# A nanobody on the strands and helices of ribosome-binding factor A

This site on ribosome-binding factor A from Bacillota posed a problem of mixed chemistry. Acidic and basic side chains lay among tyrosines and a leucine, spread over strands, a loop and neighboring helices. A binder had to cover the nonpolar surfaces without stranding a charge or a hydrogen-bonding group away from water.

Target sequence: MKKVRTDRISEEIKRELAQIVPGRIKDPRVTGLVSITAVEVTNDLSYAKVYVTRYGNQTQEEKDSLLKGLEKASGFIRGELGKNIKIRHVPQLLFTLDTSLEYGAKIDSLINKVKEPKDESNNGHSEDN

Starting nanobody: QVQLQESGGGLVQPGGSLRLSCAASGSDKDIFSMGWYRQVPGKERELVATIFISGRTVFADSARGRFTISRGNAKNTVYLQMNNLKPEDTAVYYCWSEGIFSNGEKTWGQGTQVTVSS

Predicted complex (target, then binder):
């Protein structure tokens, strides 16, 4: 027997989290332009790994603080998901920084390339900001 | 334990294409995400693309629009189609997998050389 299709559920969760996380969490550690970059669920729907990032440069302490705020808010977030998504069981949420998507942030790279603030930040057309 | 078997690297001219393959074995929780990193000698590995067990994909900016990643459900095989290759794409490409509870630890393939020469 095939497991429930997780790609549709992941998509729905990602859409709802994009509204809930940046706008409806009151924890002071969850601030700034927080984005949900990916949501992936296990085939049995027990867990959802939620990859997040926040605009701008941040210290490790600020990154850790964000994750702790999201973790503390997980019950509220799951409650909000349950209201808007037709699923029998809302997965437990595993929040993580998007380290595999931060272009080397997981490796603690100090220098990835010369940053040209005007060209890179202003024109962001072919580069992600 | 996850086992990864890569193929498809080689020499190609600029503007050309290559398709990398990575066959994985393991449970869904062991191969929750898979993807490709690449490494130029003397530099750190950098992400190229990620694909999740759901089939959802994410790309580094350098790969977006030129590369495609896909997953064959039957054997947990991951493919990286690389189009419009440039000399800066020259690197060793590593397939990797990551379990859902992993704290960033990956299982790595042996690597396959991609060379884009003029």
């Amino acid at each position: 027997m095939k497991k429930v299709r997780t790609d549709r559920i992941s998509e729905e969760i990602k859409r709802e989290l994009a509204q809930i996380v940046p706008g409806r969490i009151k924890d002071p550690r969850v601030t700034g332009l927080v984005s949900i970059t990916a949501v992936e669920v296990t085939n049995d729907l027990s867990y959802a790994k939620v990859y997040v990032t926040r605009y701008g440069n941040q210290t490790q302490e600020e990154k850790d603080s964000l994750l702790k705020g999201l973790e503390k808010a997980s019950g509220f977030i799951r409650g909000e998901l349950g209201k808007n998504i037709k699923i029998r069981h809302v997965p437990q949420l595993l929040f993580t920084l998007d380290t595999s998507l931060e272009y080397g942030a997981k490796i603690d790279s100090l220098i990835n390339k010369v940053k040209e603030p005007k060209d890179e930040s202003n024109n962001g057309h072919s580069e992600d900001n | 334990q996850v086992q990864l078997q890569e193929s498809g690297g080689g020499l190609v001219q600029p503007g050309g294409s290559l398709r990398l393959s990575c066959a994985a074995s393991g449970s869904d929780k062991d191969i929750f995400s898979m993807g490709w990193y690449r490494q130029v000698p003397g530099k750190e590995r950098e992400l190229v693309a990620t694909i999740f067990i759901s089939g959802r994909t994410v790309f580094a900016d350098s790969a977006r629009g030129r590369f495609t990643i896909s997953r064959g459900n039957a054997k947990n095989t991951v493919y990286l189609q690389m189009n419009n290759l440039k000399p800066e794409d020259t690197a060793v490409y590593y397939c990797w997998s990551e379990g859902i509870f992993s704290n960033g630890e990956k299982t790595w393939g042996q690597g396959t050389q991609v060379t884009v020469s003029s």

Residues are numbered sequentially along each chain, not by an antibody scheme. Every structure here, and every gain, loss or lack of change in binding, was estimated by computation rather than measured. Each variant was compared with its parent, the best design up to that point, and all mutations were in the binder.

## CDR2, CDR3 and the target's strands

Val58Leu with Phe101Leu had no clear predicted effect on binding, and the starting design remained the parent. In CDR3, leucine lay against target Tyr47 and Leu94 as phenylalanine had, suggesting that this nonpolar patch did not demand a ring. In CDR2, Val58 had grazed target Leu101, while Leu58, in a shifted pose, only brushed target Ser100 and Ile107.

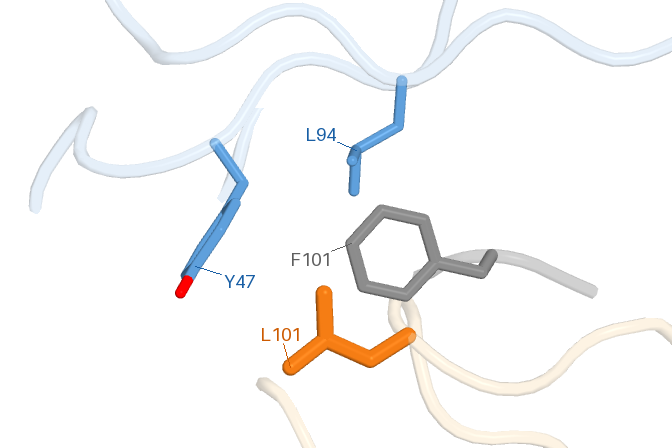
Phe101Leu beside target Tyr47 and Leu94, with the old side chain in gray, the new one in orange and target residues in blue. Here and below, any dashes link polar atoms that lie close in one sampled model; the text counts only contacts that most of the models share.

The predicted consequence of Ile53Lys and Arg56Phe, both in CDR2, was weaker binding. Ile53 had only skimmed target Val41 and Asn43, but Arg56 had rested on target Ser10, Glu11 and Glu40, forming a salt bridge with Glu40. Phenylalanine could not supply that charge, a plausible cause, although the variant gave no reliable pose and the mutations were not separated.

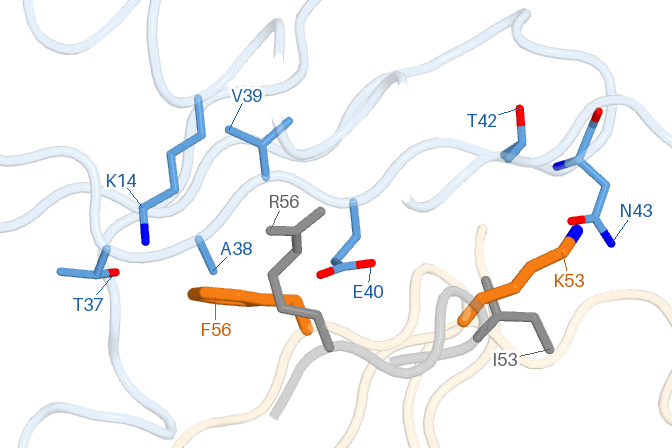
Arg56Phe and Ile53Lys, overlaid on the parent's pose, near target Lys14, Glu40, Thr42 and Asn43.

After Phe32Asp and Ile53Asp, the modelled binder held the target more loosely than the parent did. Phe32, in CDR1, had covered target Glu40, Thr42 and Lys49. No trustworthy pose emerged, but exchanging nonpolar side chains for carboxylates near target Glu40 may have both removed packing and added repulsion.

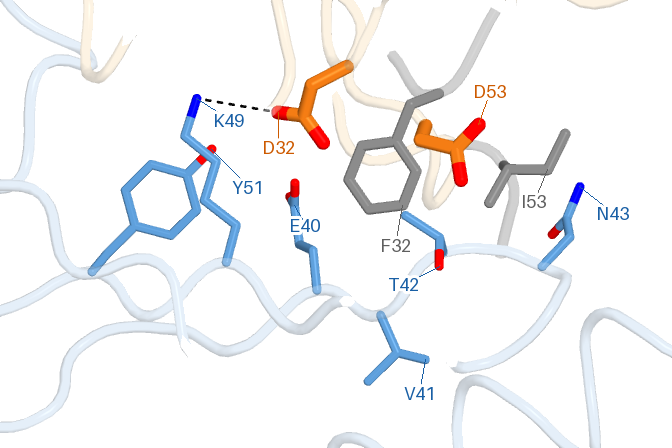
Phe32Asp and Ile53Asp near target Glu40, Thr42, Asn43 and Lys49.

With Arg56Tyr alone, the binder was expected to bind less tightly. Its placement became uncertain, so the tyrosine's contacts were unknown. Tyrosine is large and can donate a hydrogen bond, but it is neutral, which suggested that bulk and polarity could not replace arginine's salt bridge to target Glu40.

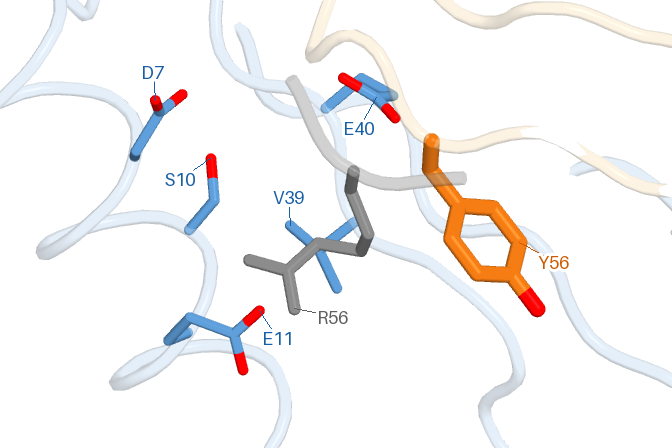
Arg56Tyr among target Asp7, Ser10, Glu11 and Glu40.

Arg56Thr with Phe101Ile was predicted to be unfavorable. Threonine lacked the reach and charge that arginine had offered target Glu40, and isoleucine changed the shape presented to target Tyr47 and Leu94. Either could have mattered, and the model settled on no dependable arrangement.

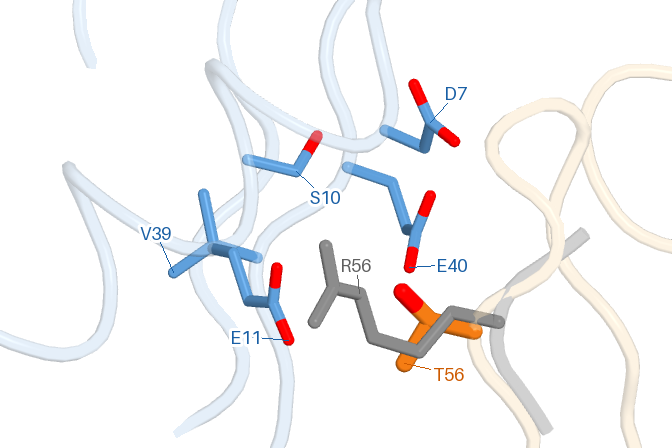
Arg56Thr, overlaid on the parent's pose, near target Asp7, Ser10, Glu11 and Glu40.

Together, Thr50Val and Phe52Leu in CDR2 weakened the computed binding. Thr50 had made no lasting contact, whereas the ring of Phe52 had lain against target Glu40 and Tyr51. The smaller leucine may have covered them poorly, though the pose was unresolved and an indirect effect of Val50 remained possible.

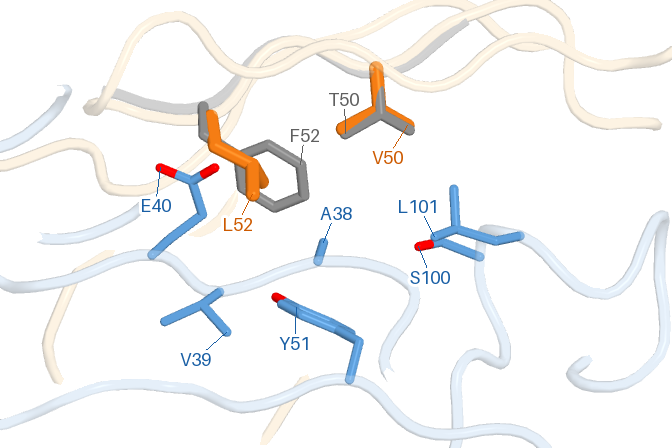
Phe52Leu and Thr50Val, overlaid on the parent's pose, near target Glu40, Tyr51, Ser100 and Leu101.

After Asp28Ser and Arg56Tyr, the predicted hold on the target was looser than the parent's, with no credible pose. Asp28, in CDR1, had not steadily touched the target. Arg56Tyr had already been unfavorable alone, so losing the salt bridge to target Glu40 was a sufficient explanation, and the serine did not rescue it.

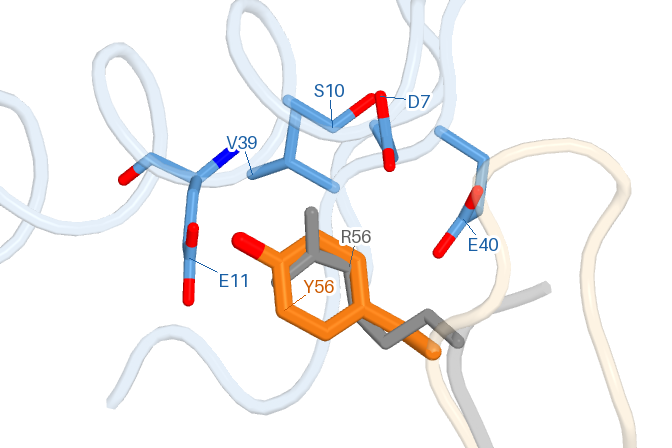
Arg56Tyr, overlaid on the parent's pose, beside target Asp7, Ser10, Glu11 and Glu40.

## The nonpolar side chains of CDR1 and CDR3

With Asp28Ser and Ile100Phe, the binder was expected to bind less tightly. Ile100, in CDR3, had nestled against target Thr42 and Leu94 while its backbone hydrogen-bonded to target Lys49. A ring may have been too bulky for that position, but no firm pose was available to show it, and neither mutation was tried alone.

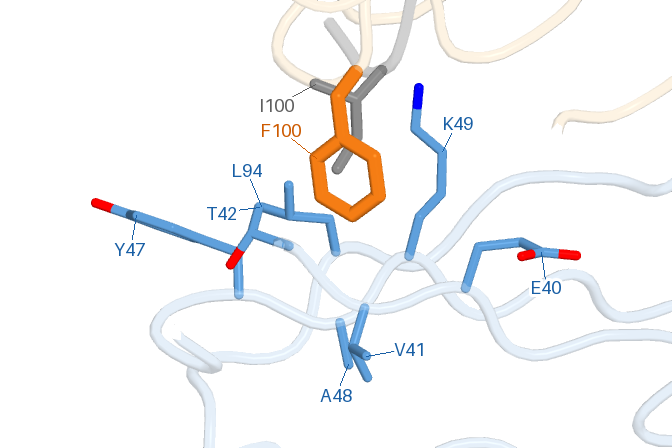
Ile100Phe near target Thr42, Tyr47, Lys49 and Leu94.

Phe32Leu was an unfavorable change in the predictions, and it left the binder's placement in doubt. Leucine retained nonpolar character but gave up the broad face that had covered target Glu40, Thr42 and Lys49. Even charged side chains have methylene groups to pack against, and a flat ring probably covered them better.

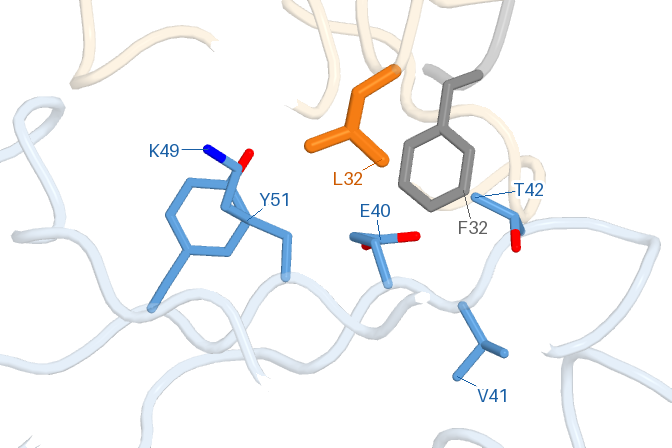
Phe32Leu beside target Glu40, Val41, Thr42 and Lys49.

The computed consequence of Phe101Val was weakened binding, without a well-defined pose. Leucine had been tolerated here alongside Val58Leu, so the missing ring was unlikely to be the whole reason. Valine is shorter and branches closer to the backbone, and it may have failed to reach across target Tyr47 and Leu94.

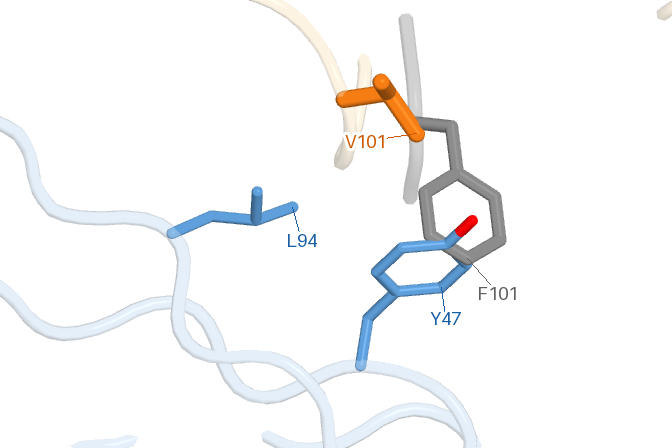
Phe101Val beside target Tyr47 and Leu94.

## Target Tyr51 and the edges of the site

After Phe52Trp and Asn103Arg, the binder was predicted to hold the target more tightly, and this variant became the parent. In a shifted pose, Trp52 retained the packing on target Glu40 and Tyr51 and added a hydrogen bond to Tyr51, something an indole NH can offer and a phenyl ring cannot. In CDR3, Asn103 had lacked a steady partner, but Arg103 formed a salt bridge with Glu71 on a target helix. Both additions were plausible contributors, and neither was isolated.

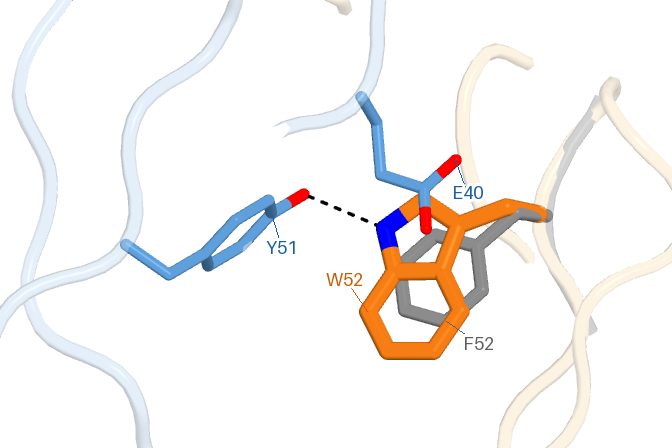
Phe52Trp with target Glu40 and Tyr51, the parent overlaid on the variant's pose.

With Val58Asn, the binder was expected to bind more tightly, and the mutation was carried forward. Neither valine nor asparagine at this CDR2 position kept steady contact with the target, so direct contacts did not explain the result. The pose moved, however: binder Arg56 gained packing on target Ser10, and binder Glu98 packed against and hydrogen-bonded to target Tyr51. The benefit may therefore have been indirect.

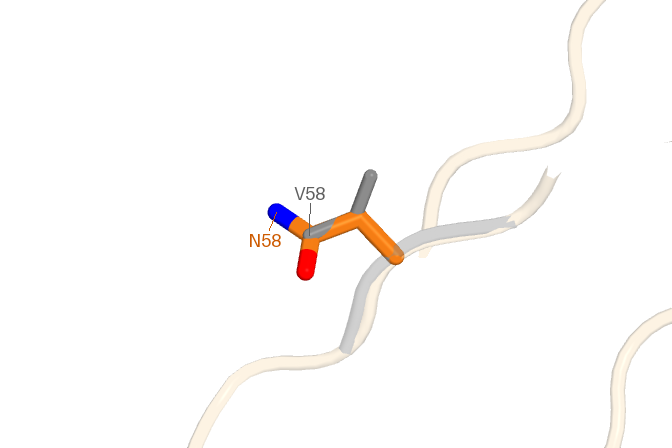
Val58Asn, with the parent overlaid on the variant's pose and no target residue near enough to draw.

Phe32Pro with Glu98Asp was predicted to be strongly unfavorable. Phe32 had covered target Glu40, Val41, Thr42 and Lys49, whereas proline touched only Lys49 and Tyr51. In CDR3, Asp98 kept the glutamate's salt bridge to target Lys49 and hydrogen bond to Tyr51 but lost its packing on that ring. As the pose shifted, binder Trp52 lost its hydrogen bond to target Tyr51 and binder Arg56 let go of target Asp7. New contacts to target Glu40 and Asn43 evidently did not compensate. Losing the phenylalanine fitted the earlier results, though the shorter acid may have shared the cost.

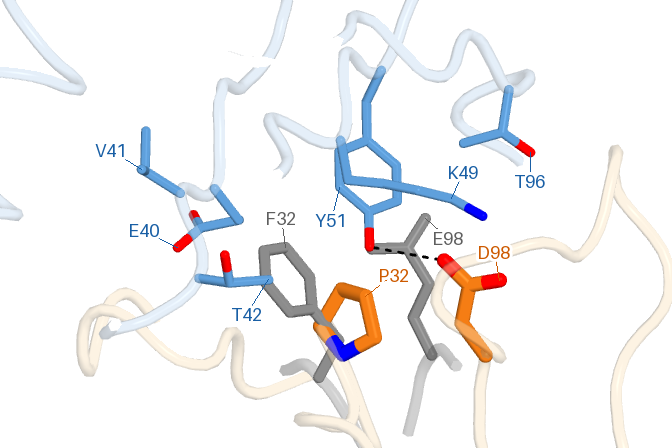
Phe32Pro and Glu98Asp near target Glu40, Thr42, Lys49 and Tyr51.

Ile53Gln with Gly99Ala strengthened the predicted binding, and both passed into the new parent. Ile53 had leaned on target Thr42, while glutamine packed on the neighboring Asn43 and hydrogen-bonded to its backbone, a natural pairing for an amide and a loop. Ala99, in CDR3, preserved glycine's backbone hydrogen bond to target Lys49. The pose also shifted, giving binder framework residues Arg45 and Glu46 new contacts with target Tyr103 as binder Trp108 left it. The gain could not be assigned to either mutation alone.

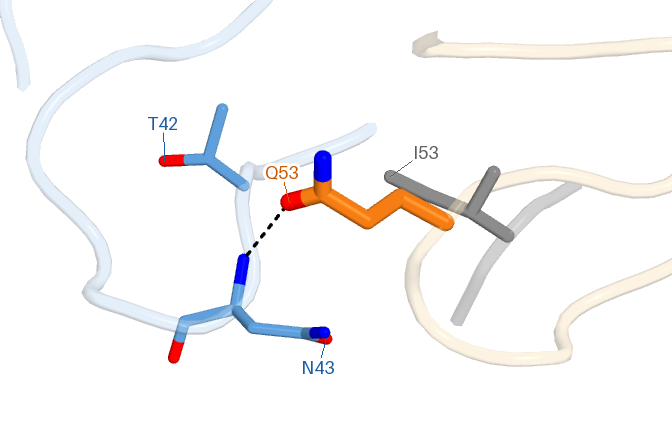
Ile53Gln beside target Thr42 and Asn43.

## The surface from target Asp7 to Lys49

After Arg56Lys and Ala99Asn, the modelled binder held on more loosely than the parent did. Arg56 had packed on target Asp7, Ser10 and Glu40, forming salt bridges to both acids. Lysine paired with target Glu11 and Glu40 instead, leaving Asp7 and Ser10. Asn99 kept the backbone bond to target Lys49, and binder Ile100 gained packing there, but some contacts with target Tyr51 and Tyr103 were lost. Either mutation might have disturbed the fit.

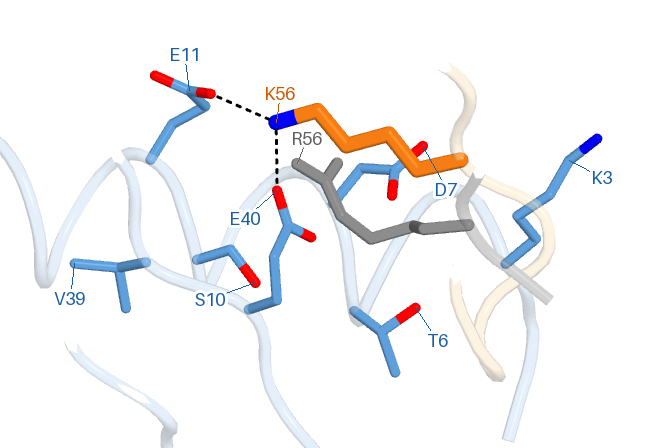
Arg56Lys near target Asp7, Ser10, Glu11 and Glu40.

With Ser33Gly and Arg56Glu, the binder was expected to bind far less tightly. Ser33, in CDR1, had only brushed target Tyr51, and glycine made no steady contact. Glu56 placed a negative charge near target Asp7 and Glu40, turning attraction into repulsion, which was probably the larger cost. In the altered pose, binder Trp52 hydrogen-bonded to target Glu40 instead of Tyr51, and binder Trp108 replaced the Arg45 and Glu46 contacts on target Tyr103.

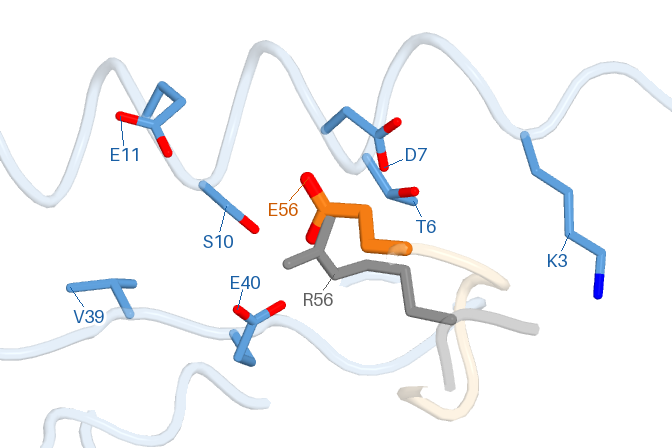
Arg56Glu among target Lys3, Asp7, Glu11 and Glu40.

Arg56Lys by itself was computed to be unfavorable. Lysine kept the packing and salt bridge at target Glu40 but lost Asp7 and Ser10, and the shifted binder gave up contacts from its Arg45 and Glu46 to target Tyr103. Positive charge alone thus seemed insufficient. Arginine's broad guanidinium group was probably better able to span the target's helix and strand.

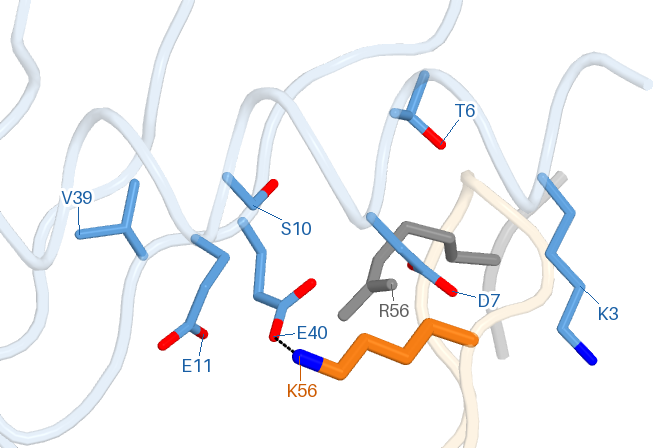
Arg56Lys beside target Asp7, Ser10, Glu11 and Glu40.

The predicted consequence of Phe32Asn and Ala99Val was much weaker binding, with no reliable pose. Asparagine removed the ring that had covered target Glu40, Val41, Thr42 and Lys49, while valine added branching where the binder's backbone had bonded to Lys49. Both lost packing and crowding were possible causes.

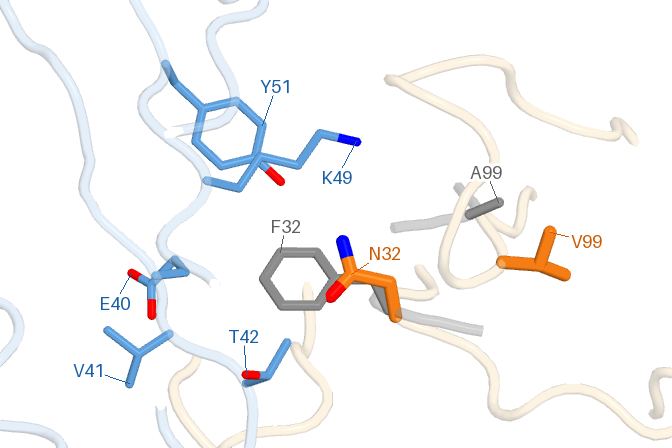
Phe32Asn and Ala99Val, overlaid on the parent's pose, near target Glu40, Thr42, Lys49 and Tyr51.

## The assembled interface

The best design carried Phe52Trp, Ile53Gln, Val58Asn, Gly99Ala and Asn103Arg. It was predicted to bind far better than the starting nanobody, although confidence in its modelled interface was only moderate.

Final nanobody: QVQLQESGGGLVQPGGSLRLSCAASGSDKDIFSMGWYRQVPGKERELVATIWQSGRTNFADSARGRFTISRGNAKNTVYLQMNNLKPEDTAVYYCWSEAIFSRGEKTWGQGTQVTVSS

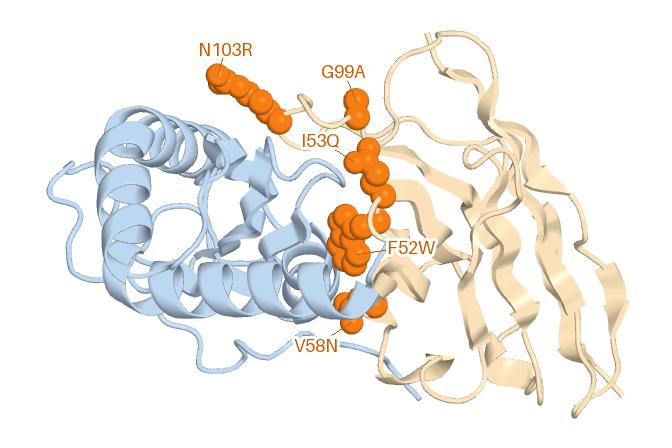
The whole final complex, with the target in pale blue, the binder in pale orange and side chains that differ from the start as orange spheres.

The predictions favored a binder with arginine at position 56, bridging target Asp7 and Glu40, and phenylalanine at 32, covering the surface around target Thr42 and Lys49. CDR3 lay along the target's strands through backbone hydrogen bonds to Lys49, with binder Glu98 engaging target Lys49 and Tyr51 and binder Ile100 against target Thr42 and Leu94. Binder position 101 suited a sizeable nonpolar side chain, phenylalanine or perhaps leucine, over target Tyr47 and Leu94. The binder's framework rested on target Ser100 and Tyr103.

The models also favored binder Trp52 at target Tyr51, Arg103 at target Glu71, Gln53 at target Asn43 and a small residue at binder position 99, though these were supported only in pairs. Binder Asn58 helped without a steady contact of its own. The predictions argued against replacing binder Arg56, even with lysine, against smaller side chains at 32 or valine at 101, and against bringing new negative charge close to target Asp7 and Glu40.